# Substitutions in a minibinder against a RidA family protein

The target is a RidA family protein from a Gammaproteobacteria bacterium.

Target sequence: MRPLLLLILTWLLTSPALADQHVQHIVSEQAAALRLPFSDGVQVGNIIFMSGTLGVTPADFKLVSGGITTETHQIFANMKALLASQNASLSDIFKCTVMMRDIAEWPKFNEIYVTYFPGDKPARSAFGANGLALGAAVEMECWATAGSD

Starting binder sequence: MKVYTYLELIELLKENNVEDVELGELESDSDDDYYYYYQELAFIDKNGDEQQVLLKLYKRRKRQ

Here is the predicted structure of the unmutated complex.
């Protein structure tokens, strides 16, 4: 009886210390060159918090033409590039918030969105907003687990 | 392929009157200290020739 209580106590006393939480800013070359007032993402512990992402190309930072369909594809390309830089992928996304200029486009957005999550789906909120930056049709903020090196 | 920063690419596209850029694959590289991540791009130059280049996107320091 006594040795078991000591082993349980030593297990509790030898538990790894809580890791120091630090913030790592993820800034694209584009965001730095443009002196944007935000990071592309932030990692805290093993969680990547991506900024709201628009359907802009990395080439010229202009919104792709074609409305919500083309913008959604470009958003996923941009998130994929950020996540790849952290040894992560779209399958590591566990939460998204979707902001639409027009909530009536929700079904059209979903037709594209589901193609990027063939397995388990992230948790999701989706809603209409009173306009988005650059006149975008859609903006997405997703959070992911970080990859390991 | 030649590697461009964002500001260098903007100048190159302007000099060639490029309206459309086609995105290709993501490419990566590394040295002793850093991982590098690039976007392949394609466009038609002012002479009508297809050009393929790399755009810098991200740089990440290797853990020590």
């Amino acid at each position: 009886m006594r040795p078991l209580l000591l082993l349980i106590l030593t297990w509790l006393l030898t538990s790894p210390a809580l890791a120091d939480q630090h913030v790592q800013h993820i800034v694209s070359e584009q965001a730095a060159a443009l002196r944007l007032p935000f990071s592309d993402g932030v990692q805290v512990g093993n969680i990547i918090f991506m900024s709201g992402t628009l359907g802009v190309t990395p080439a010229d930072f202009k919104l792709v033409s074609g409305g919500i369909t083309t913008e959604t594809h470009q958003i996923f390309a941009n998130m994929k590039a950020l996540l790849a830089s952290q040894n992560a992928s779209l399958s590591d996304i566990f939460k998204c918030t979707v902001m639409m200029r027009d909530i009536a486009e929700w079904p059209k957005f979903n037709e594209i969105y589901v193609t990027y999550f063939p397995g388990d789906k992230p948790a999701r909120s989706a809603f209409g907003a009173n306009g988005l930056a650059l006149g975008a049709a859609v903006e997405m903020e997703c959070w992911a687990t970080a990859g390991s090196d | 392929m030649k590697v461009y920063t964002y500001l260098e690419l903007i100048e190159l596209l302007k000099e060639n009157n490029v309206e459309d850029v086609e995105l290709g694959e993501l490419e990566s590289d590394s040295d002793d200290d850093y991982y590098y991540y690039y976007q392949e791009l394609a466009f038609i130059d002012k002479n009508g020739d297809e050009q393929q280049v790399l755009l810098k996107l991200y740089k990440r320091r290797k853990r020590q």

All structures and outcomes here come from computational predictions of the binding interface, not from measurements.

## 1. Leu26→Tyr, Leu55→Val

In the starting binder, Leu26 rests on target Ala81 and Leu55 on target Pro58. Predicted binding is far weaker with both replaced, so the start remains the working design. The mutant cannot be placed reliably. Either size change could spoil a close fit.

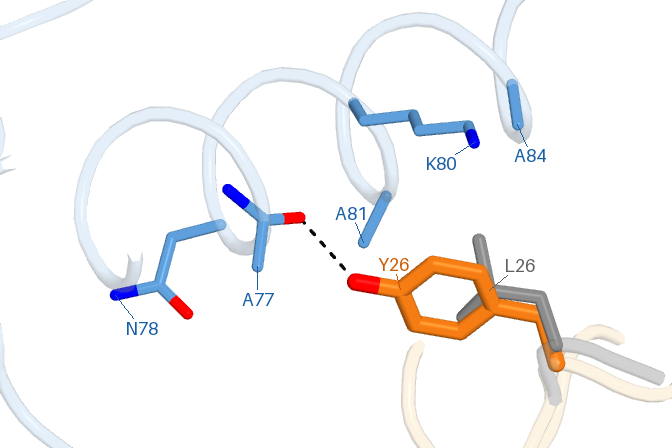
Leu26→Tyr, with the old side chain gray, the new one orange, and target residues, including Lys80 and Ala81, blue. In every panel, a dashed line is a polar contact in that particular model; the text goes by what most predictions agree on, which may be fewer bonds.

## 2. Tyr6→Trp, Leu57→Arg, Arg63→Val

Binder Tyr6 touches target Gln30, Ala33, Leu34, Ala59 and Asp60. Leu57 meets target Pro58 and pairs backbones with target Glu29, while Arg63 grazes target Asp149.

Predicted binding is essentially unchanged, and the working design stays. Trp6 hydrogen-bonds to the target backbone at Pro58 and Ala59 instead of Asp60, Arg57 adds a bond to target Asn78, and Val63 makes no lasting contact. Lost packing may offset the new bonds.

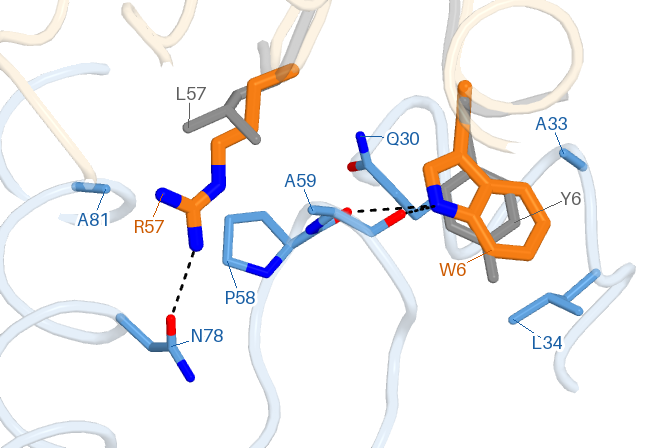
Tyr6→Trp and Leu57→Arg with target Gln30, Pro58, Ala59 and Asn78.

## 3. Tyr37→Thr

Tyr37, on the binder's second strand, lies against target Ser85. Threonine gives stronger predicted binding, and this mutant becomes the working design. Thr37 keeps that contact, while binder Leu26 gains target Lys80 and binder Leu41 eases off target Ala59. A smaller, strand-favoring residue may let the sheet settle against the target helix.

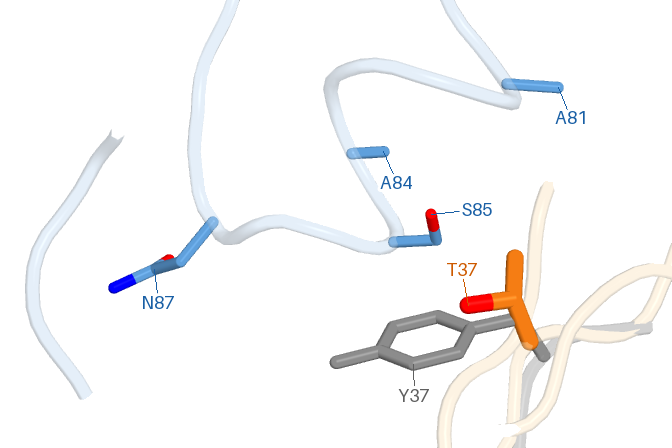
Tyr37→Thr beside target Ala84 and Ser85.

## 4. Lys56→Trp, Arg60→Tyr

Binder Lys56 touches target Glu29. Arg60 forms a salt bridge with target Asp149, bonds to the target's Ser85 backbone and touches its Gln86. The pair greatly weakens predicted binding and is dropped. No dependable complex emerges, perhaps because both substitutions remove positive charge near target acids.

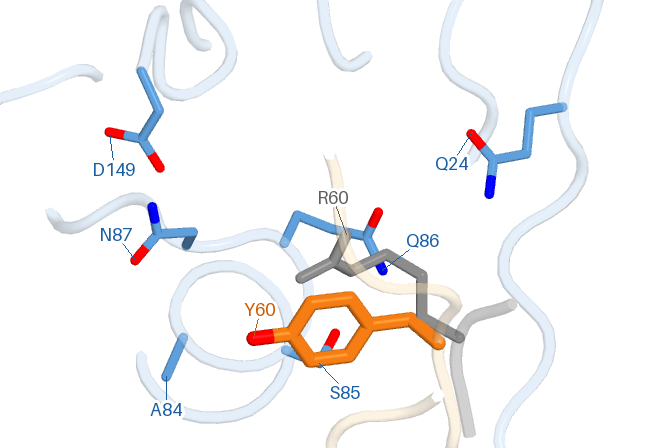
Arg60→Tyr near target Ser85, Gln86 and Asp149.

## 5. Leu9→Phe, Leu41→Arg

Leu9, on the binder's helix, contacts target Ala59, which Leu41 on the second strand only brushes. Predicted binding falls sharply, and neither substitution is kept. The mutant's position is uncertain; added bulk or charge may disturb how its helix and sheet meet.

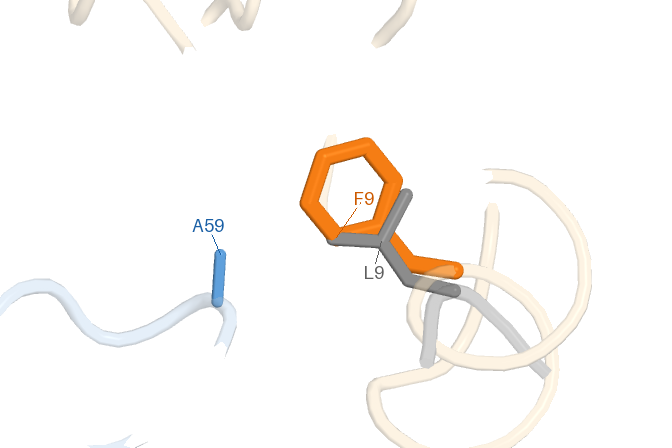
Leu9→Phe beside target Ala59.

## 6. Leu26→Val, Leu57→Ser, Arg60→Ser

Binder Leu26 covers target Lys80 and Ala81, Leu57 pairs with the target's Glu29 backbone, and Arg60 bridges to target Asp149. This mutant is predicted to bind much more weakly and is set aside. It has no reliable placement, possibly because the shorter side chains sacrifice both packing and charge pairing.

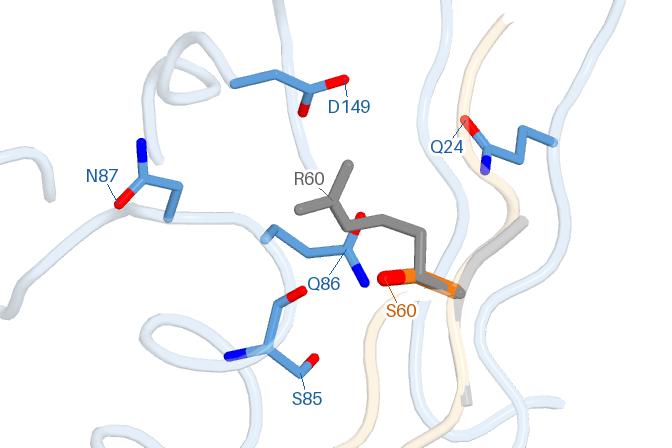
Arg60→Ser overlaid on the earlier pose, near target Ser85 and Asp149.

## 7. Tyr58→Gln

On the binder's third strand, Tyr58 nestles among target Ile26, Val27, Ser28, Asp40, Ala81, Leu82 and Ser85. Glutamine makes predicted binding far weaker, so tyrosine stays. No trustworthy complex results. A flexible amide probably cannot replace the broad ring in this partly nonpolar pocket.

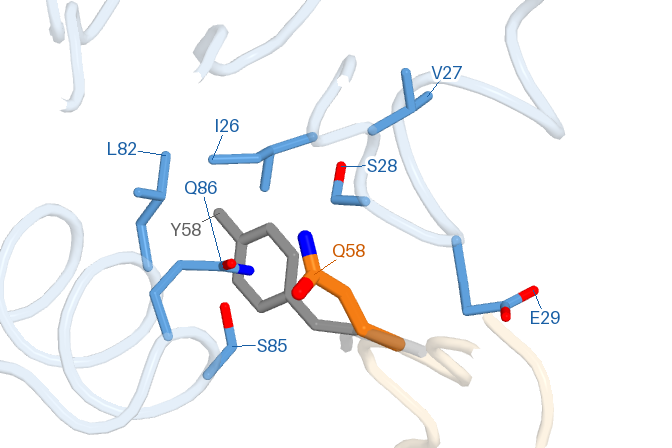
Tyr58→Gln overlaid on the earlier pose, among target Ile26, Leu82 and Ser85.

## 8. Leu26→Lys, Leu41→Asn

Binder Leu26 sits against target Lys80 and Ala81, and Leu41 skims target Ala59. Much weaker predicted binding rules out the pair. The binding arrangement is unresolved. Lys26 might be repelled by target Lys80, or Asn41 might loosen the binder's core.

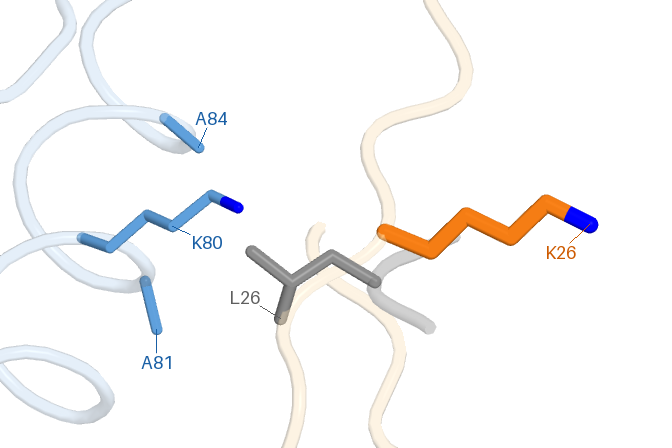
Leu26→Lys overlaid on the earlier pose, beside target Lys80 and Ala81.

## 9. Gln39→Tyr, Leu55→Arg, Tyr58→Ile

Target Pro58 is touched lightly by binder Gln39 and more fully by Leu55, while Tyr58 fills the pocket between target Ile26 and Leu82. Predicted binding drops steeply, and the working design stands. The mutant has no convincing placement. Losing the ring at 58 could suffice, though the other substitutions may contribute.

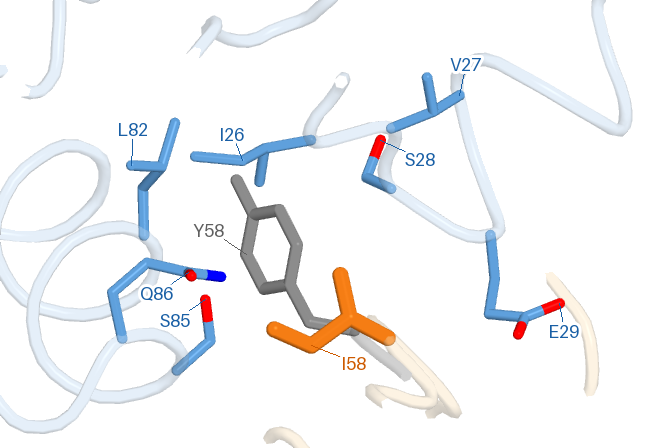
Tyr58→Ile overlaid on the earlier pose, among target Ile26, Ser28 and Leu82.

## 10. Leu55→Tyr

Binder Leu55 leans on target Pro58 from the third strand. With tyrosine, predicted binding is weaker, so leucine is retained. Tyr55 only grazes target Pro58 and Ala59. Binder Tyr6 and Ile10 lose their packing against target Asp60, and binder Val21 loses target Ala59, suggesting that the larger ring shifts the binder off this loop.

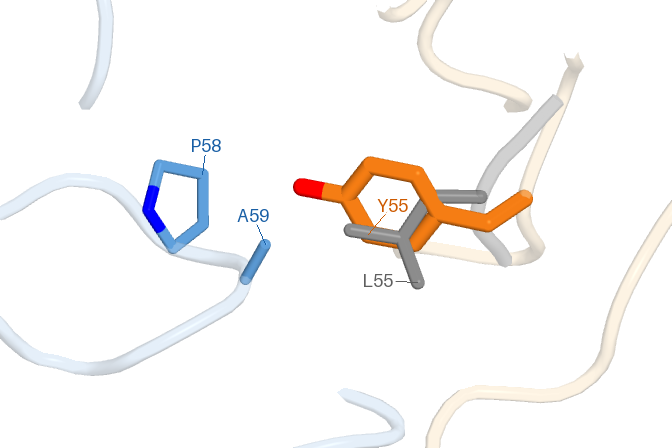
Leu55→Tyr beside target Pro58 and Ala59.

## 11. Leu41→Asp

Binder Leu41 makes only glancing contact with target Ala59. Aspartate leaves predicted binding far weaker and is rejected. No reliable complex is found. So slight a contact hardly explains the loss; the leucine may instead support the binder's own fold.

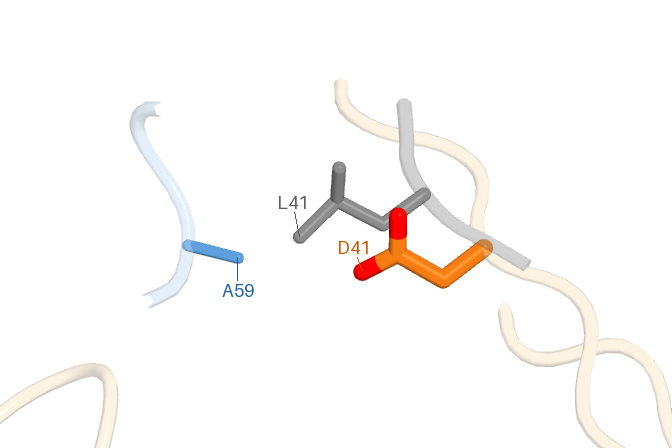
Leu41→Asp overlaid on the earlier pose, near target Ala59.

## 12. Leu41→Glu

The same binder leucine, just within reach of target Ala59, now becomes a longer acid. Predicted binding is again much weaker, and Leu41 stays. Glu41 does pack against target Ala59, but binder Tyr6, Val21 and Lys56 lose target Ala33, Ala59 and Glu29, respectively. Charge here plausibly disrupts the packing that positions those residues.

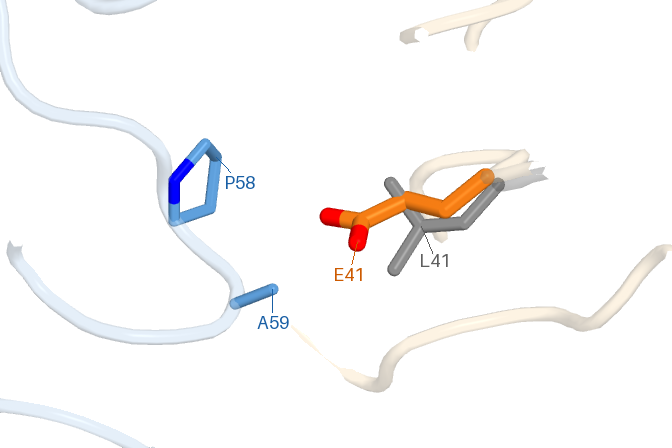
Leu41→Glu near target Pro58 and Ala59.

## 13. Ile10→Gln, Asn17→Gly, Lys56→Arg

Binder Ile10 contacts target Asp60, Lys56 contacts target Glu29, and the loop residue Asn17 has no consistent target partner. Predicted binding strengthens, and all three substitutions enter the working design.

Gln10 hydrogen-bonds to the target's Ala59 backbone and Arg56 forms a salt bridge with target Glu29. Gly17 stays off the interface, and binder Tyr6 loses target Ala59. The new polar contacts are a likely cause, though neither is tested alone.

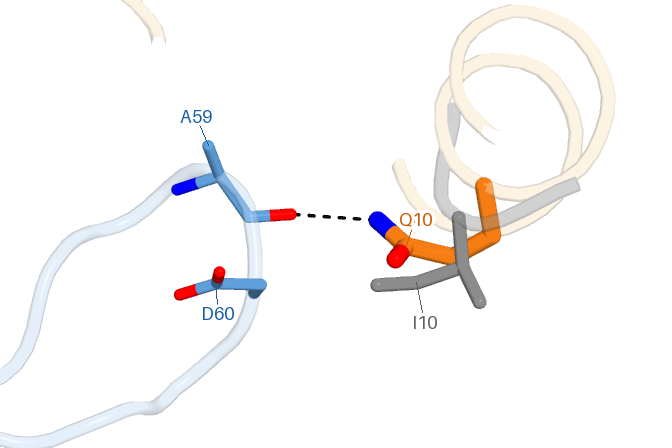
Ile10→Gln beside target Ala59 and Asp60.

## 14. Thr5→Tyr, Tyr58→Leu

Thr5, in a binder loop, brushes target Glu29, while Tyr58 spans the target's Ile26–Ser28 stretch and neighboring helix. The result is far weaker predicted binding, and the mutant is discarded. Its contacts are uncertain. Leucine may underfill the pocket, although Tyr5 could also be responsible.

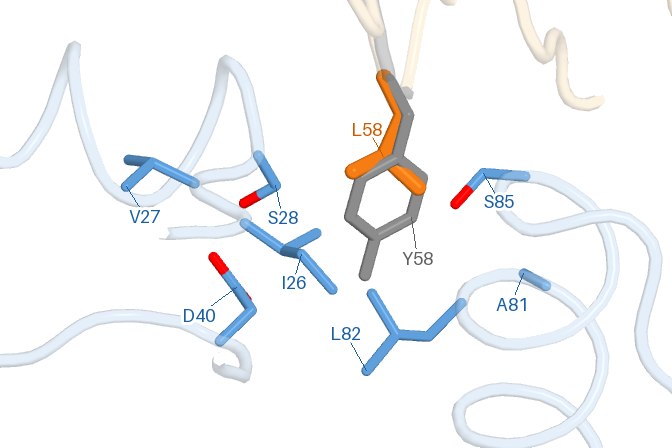
Tyr58→Leu among target Ile26, Ala81, Leu82 and Ser85.

## 15. Leu13→Met, Leu23→Glu

Leu13, on the binder's helix, skims target Ala59, and Leu23, on its first strand, meets target Pro58. Stronger predicted binding makes this mutant the working design. Glu23 keeps the proline contact and adds a hydrogen bond to target Gln74, while Met13 lightly touches target Ala59 and Asp60. Glutamate's nonpolar stem and polar tip seem suited to this site, but methionine may contribute too.

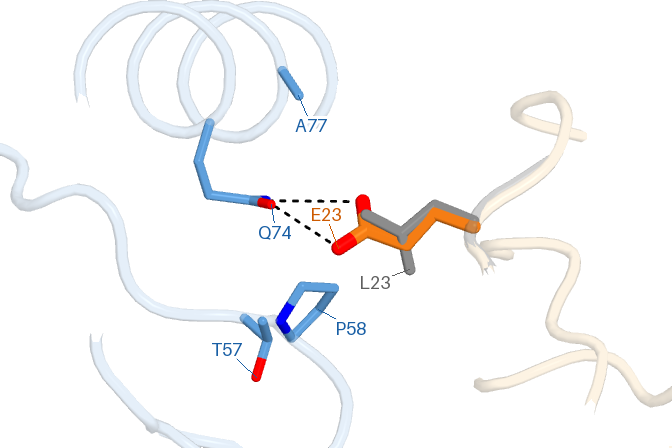
Leu23→Glu with target Pro58 and Gln74.

## 16. Glu23→Ala, Tyr58→Arg, Lys59→Val

Binder Glu23 engages target Pro58 and Gln74, Tyr58 occupies the pocket by target Leu82, and Lys59 grazes target Glu29. Predicted binding weakens drastically, so nothing carries forward. The mutant cannot be positioned with confidence. Putting charge in the tyrosine pocket and removing the bond to target Gln74 are both plausible costs.

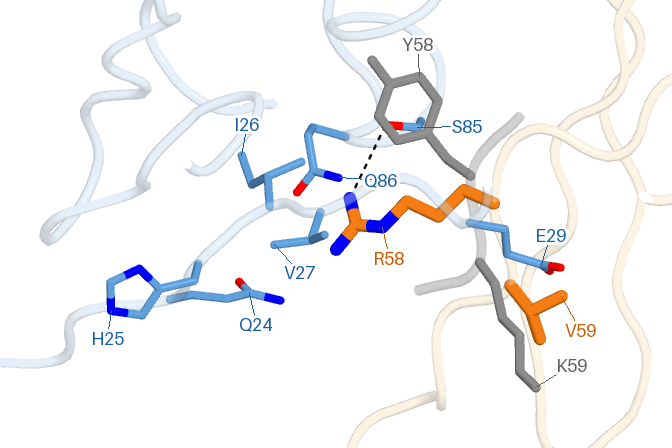
Tyr58→Arg and Lys59→Val near target Ile26, Glu29 and Ser85.

## 17. Leu7→Val, Leu55→Tyr, Lys59→His

Binder Leu7 touches target Ala33, Leu55 rests on target Pro58, and Lys59 just reaches target Glu29. Predicted binding is weaker, leaving the working design in place.

Tyr55 hydrogen-bonds to the target's Pro58 backbone and His59 to target Glu29. However, binder Val7, Tyr6 and Val21 lose target Ala33, Asp60 and Ala59, respectively. The last two losses echo mutant 10, suggesting that Tyr55 again displaces useful packing.

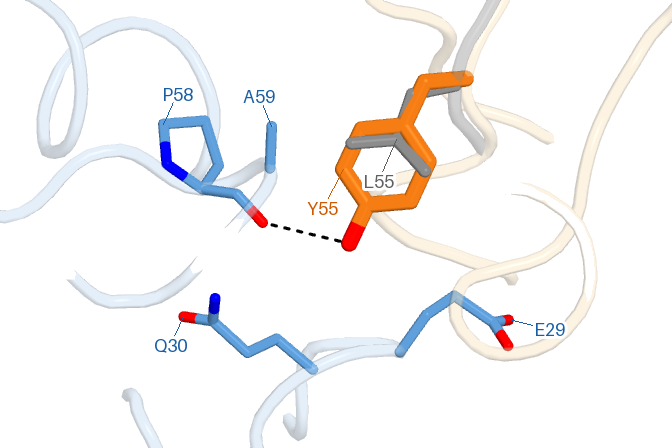
Leu55→Tyr with target Glu29, Gln30, Pro58 and Ala59.

## 18. Thr37→His, Leu41→Tyr, Leu57→Lys

Binder Thr37 meets target Ser85, Leu41 brushes target Ala59, and Leu57 pairs backbones with target Glu29. The mutant shows much weaker predicted binding and is not kept.

His37 retains its contact, Tyr41 reaches target Thr57 and bonds to the target's Ala59 backbone, and Lys57 adds target Gln30 and Pro58. Yet binder Tyr6, Val21 and Glu23 lose target Ala33, Ala59 and Pro58, respectively. The added bulk may shift the binder out of its closer fit.

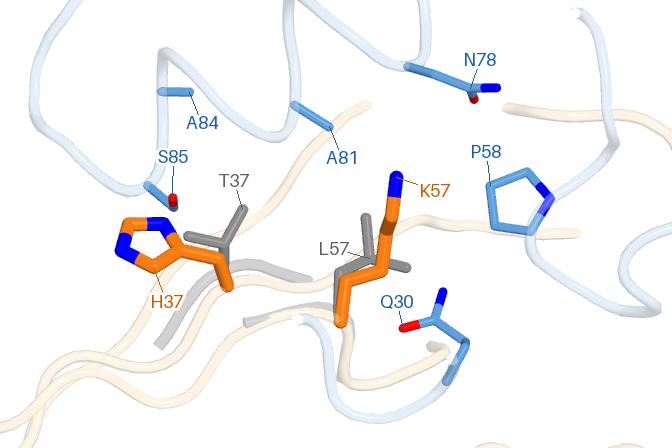
Leu57→Lys and Thr37→His with target Gln30, Pro58 and Ser85.

## 19. Tyr6→Arg, Gln10→Asn, Leu41→Ile

Binder Tyr6 covers target Gln30, Ala33, Leu34 and Asp60. Gln10 bonds to the backbone of target Ala59, a residue that binder Leu41 skims. Far weaker binding is predicted, and the working design is retained.

Arg6 bonds to that backbone but gives up target Ala33 and Leu34, while Asn10 and Ile41 only graze target Ala59. Lost aromatic packing and a shorter amide probably hurt, and isoleucine's branching may too.

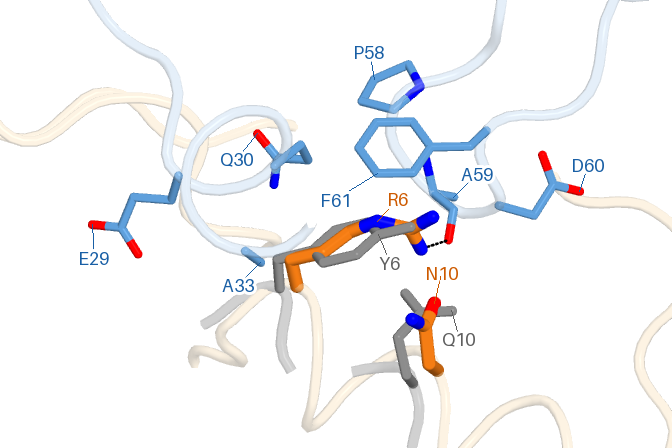
Tyr6→Arg and Gln10→Asn near target Gln30, Ala33, Ala59 and Asp60.

## Final design

The best design overall is mutant 15, which carries Ile10→Gln, Leu13→Met, Asn17→Gly, Leu23→Glu, Tyr37→Thr and Lys56→Arg. Its interface is modelled confidently, and its predicted binding is far stronger than the start's.

Final binder sequence: MKVYTYLELQELMKENGVEDVEEGELESDSDDDYYYTYQELAFIDKNGDEQQVLLRLYKRRKRQ

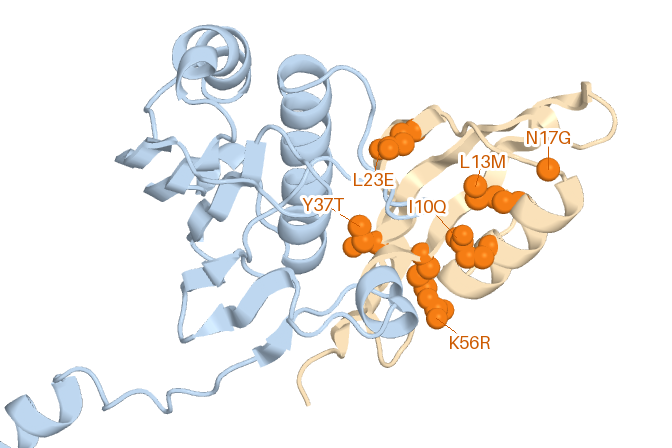
The final complex, with the target pale blue, the binder pale orange and side chains that differ from the start as orange spheres.

## What the predictions favor

The predictions favor a binder strand that pairs with the target's Glu29 backbone through position 57 and sets Tyr58 between target Ile26 and Leu82. Arginines at binder positions 56 and 60 complement target Glu29 and Asp149. Along the target helix, binder Leu26 covers target Lys80 and Ala81, and threonine at 37 suits target Ser85 better than tyrosine.

On the binder's helix, an aromatic residue at 6 and leucine at 7 cover the patch around target Ala33. The target's Pro58–Asp60 loop favors aliphatic packing from binder Leu9, Val21 and Leu55, edged by hydrogen bonds from Gln10 to target Ala59 and from Glu23 to target Gln74.

The predictions argue against replacing binder Tyr58, putting tyrosine at 55, or putting an acid at 41, where leucine seems to matter despite scant target contact. They also disfavor new hydrogen bonds that come at the cost of packing across the interface.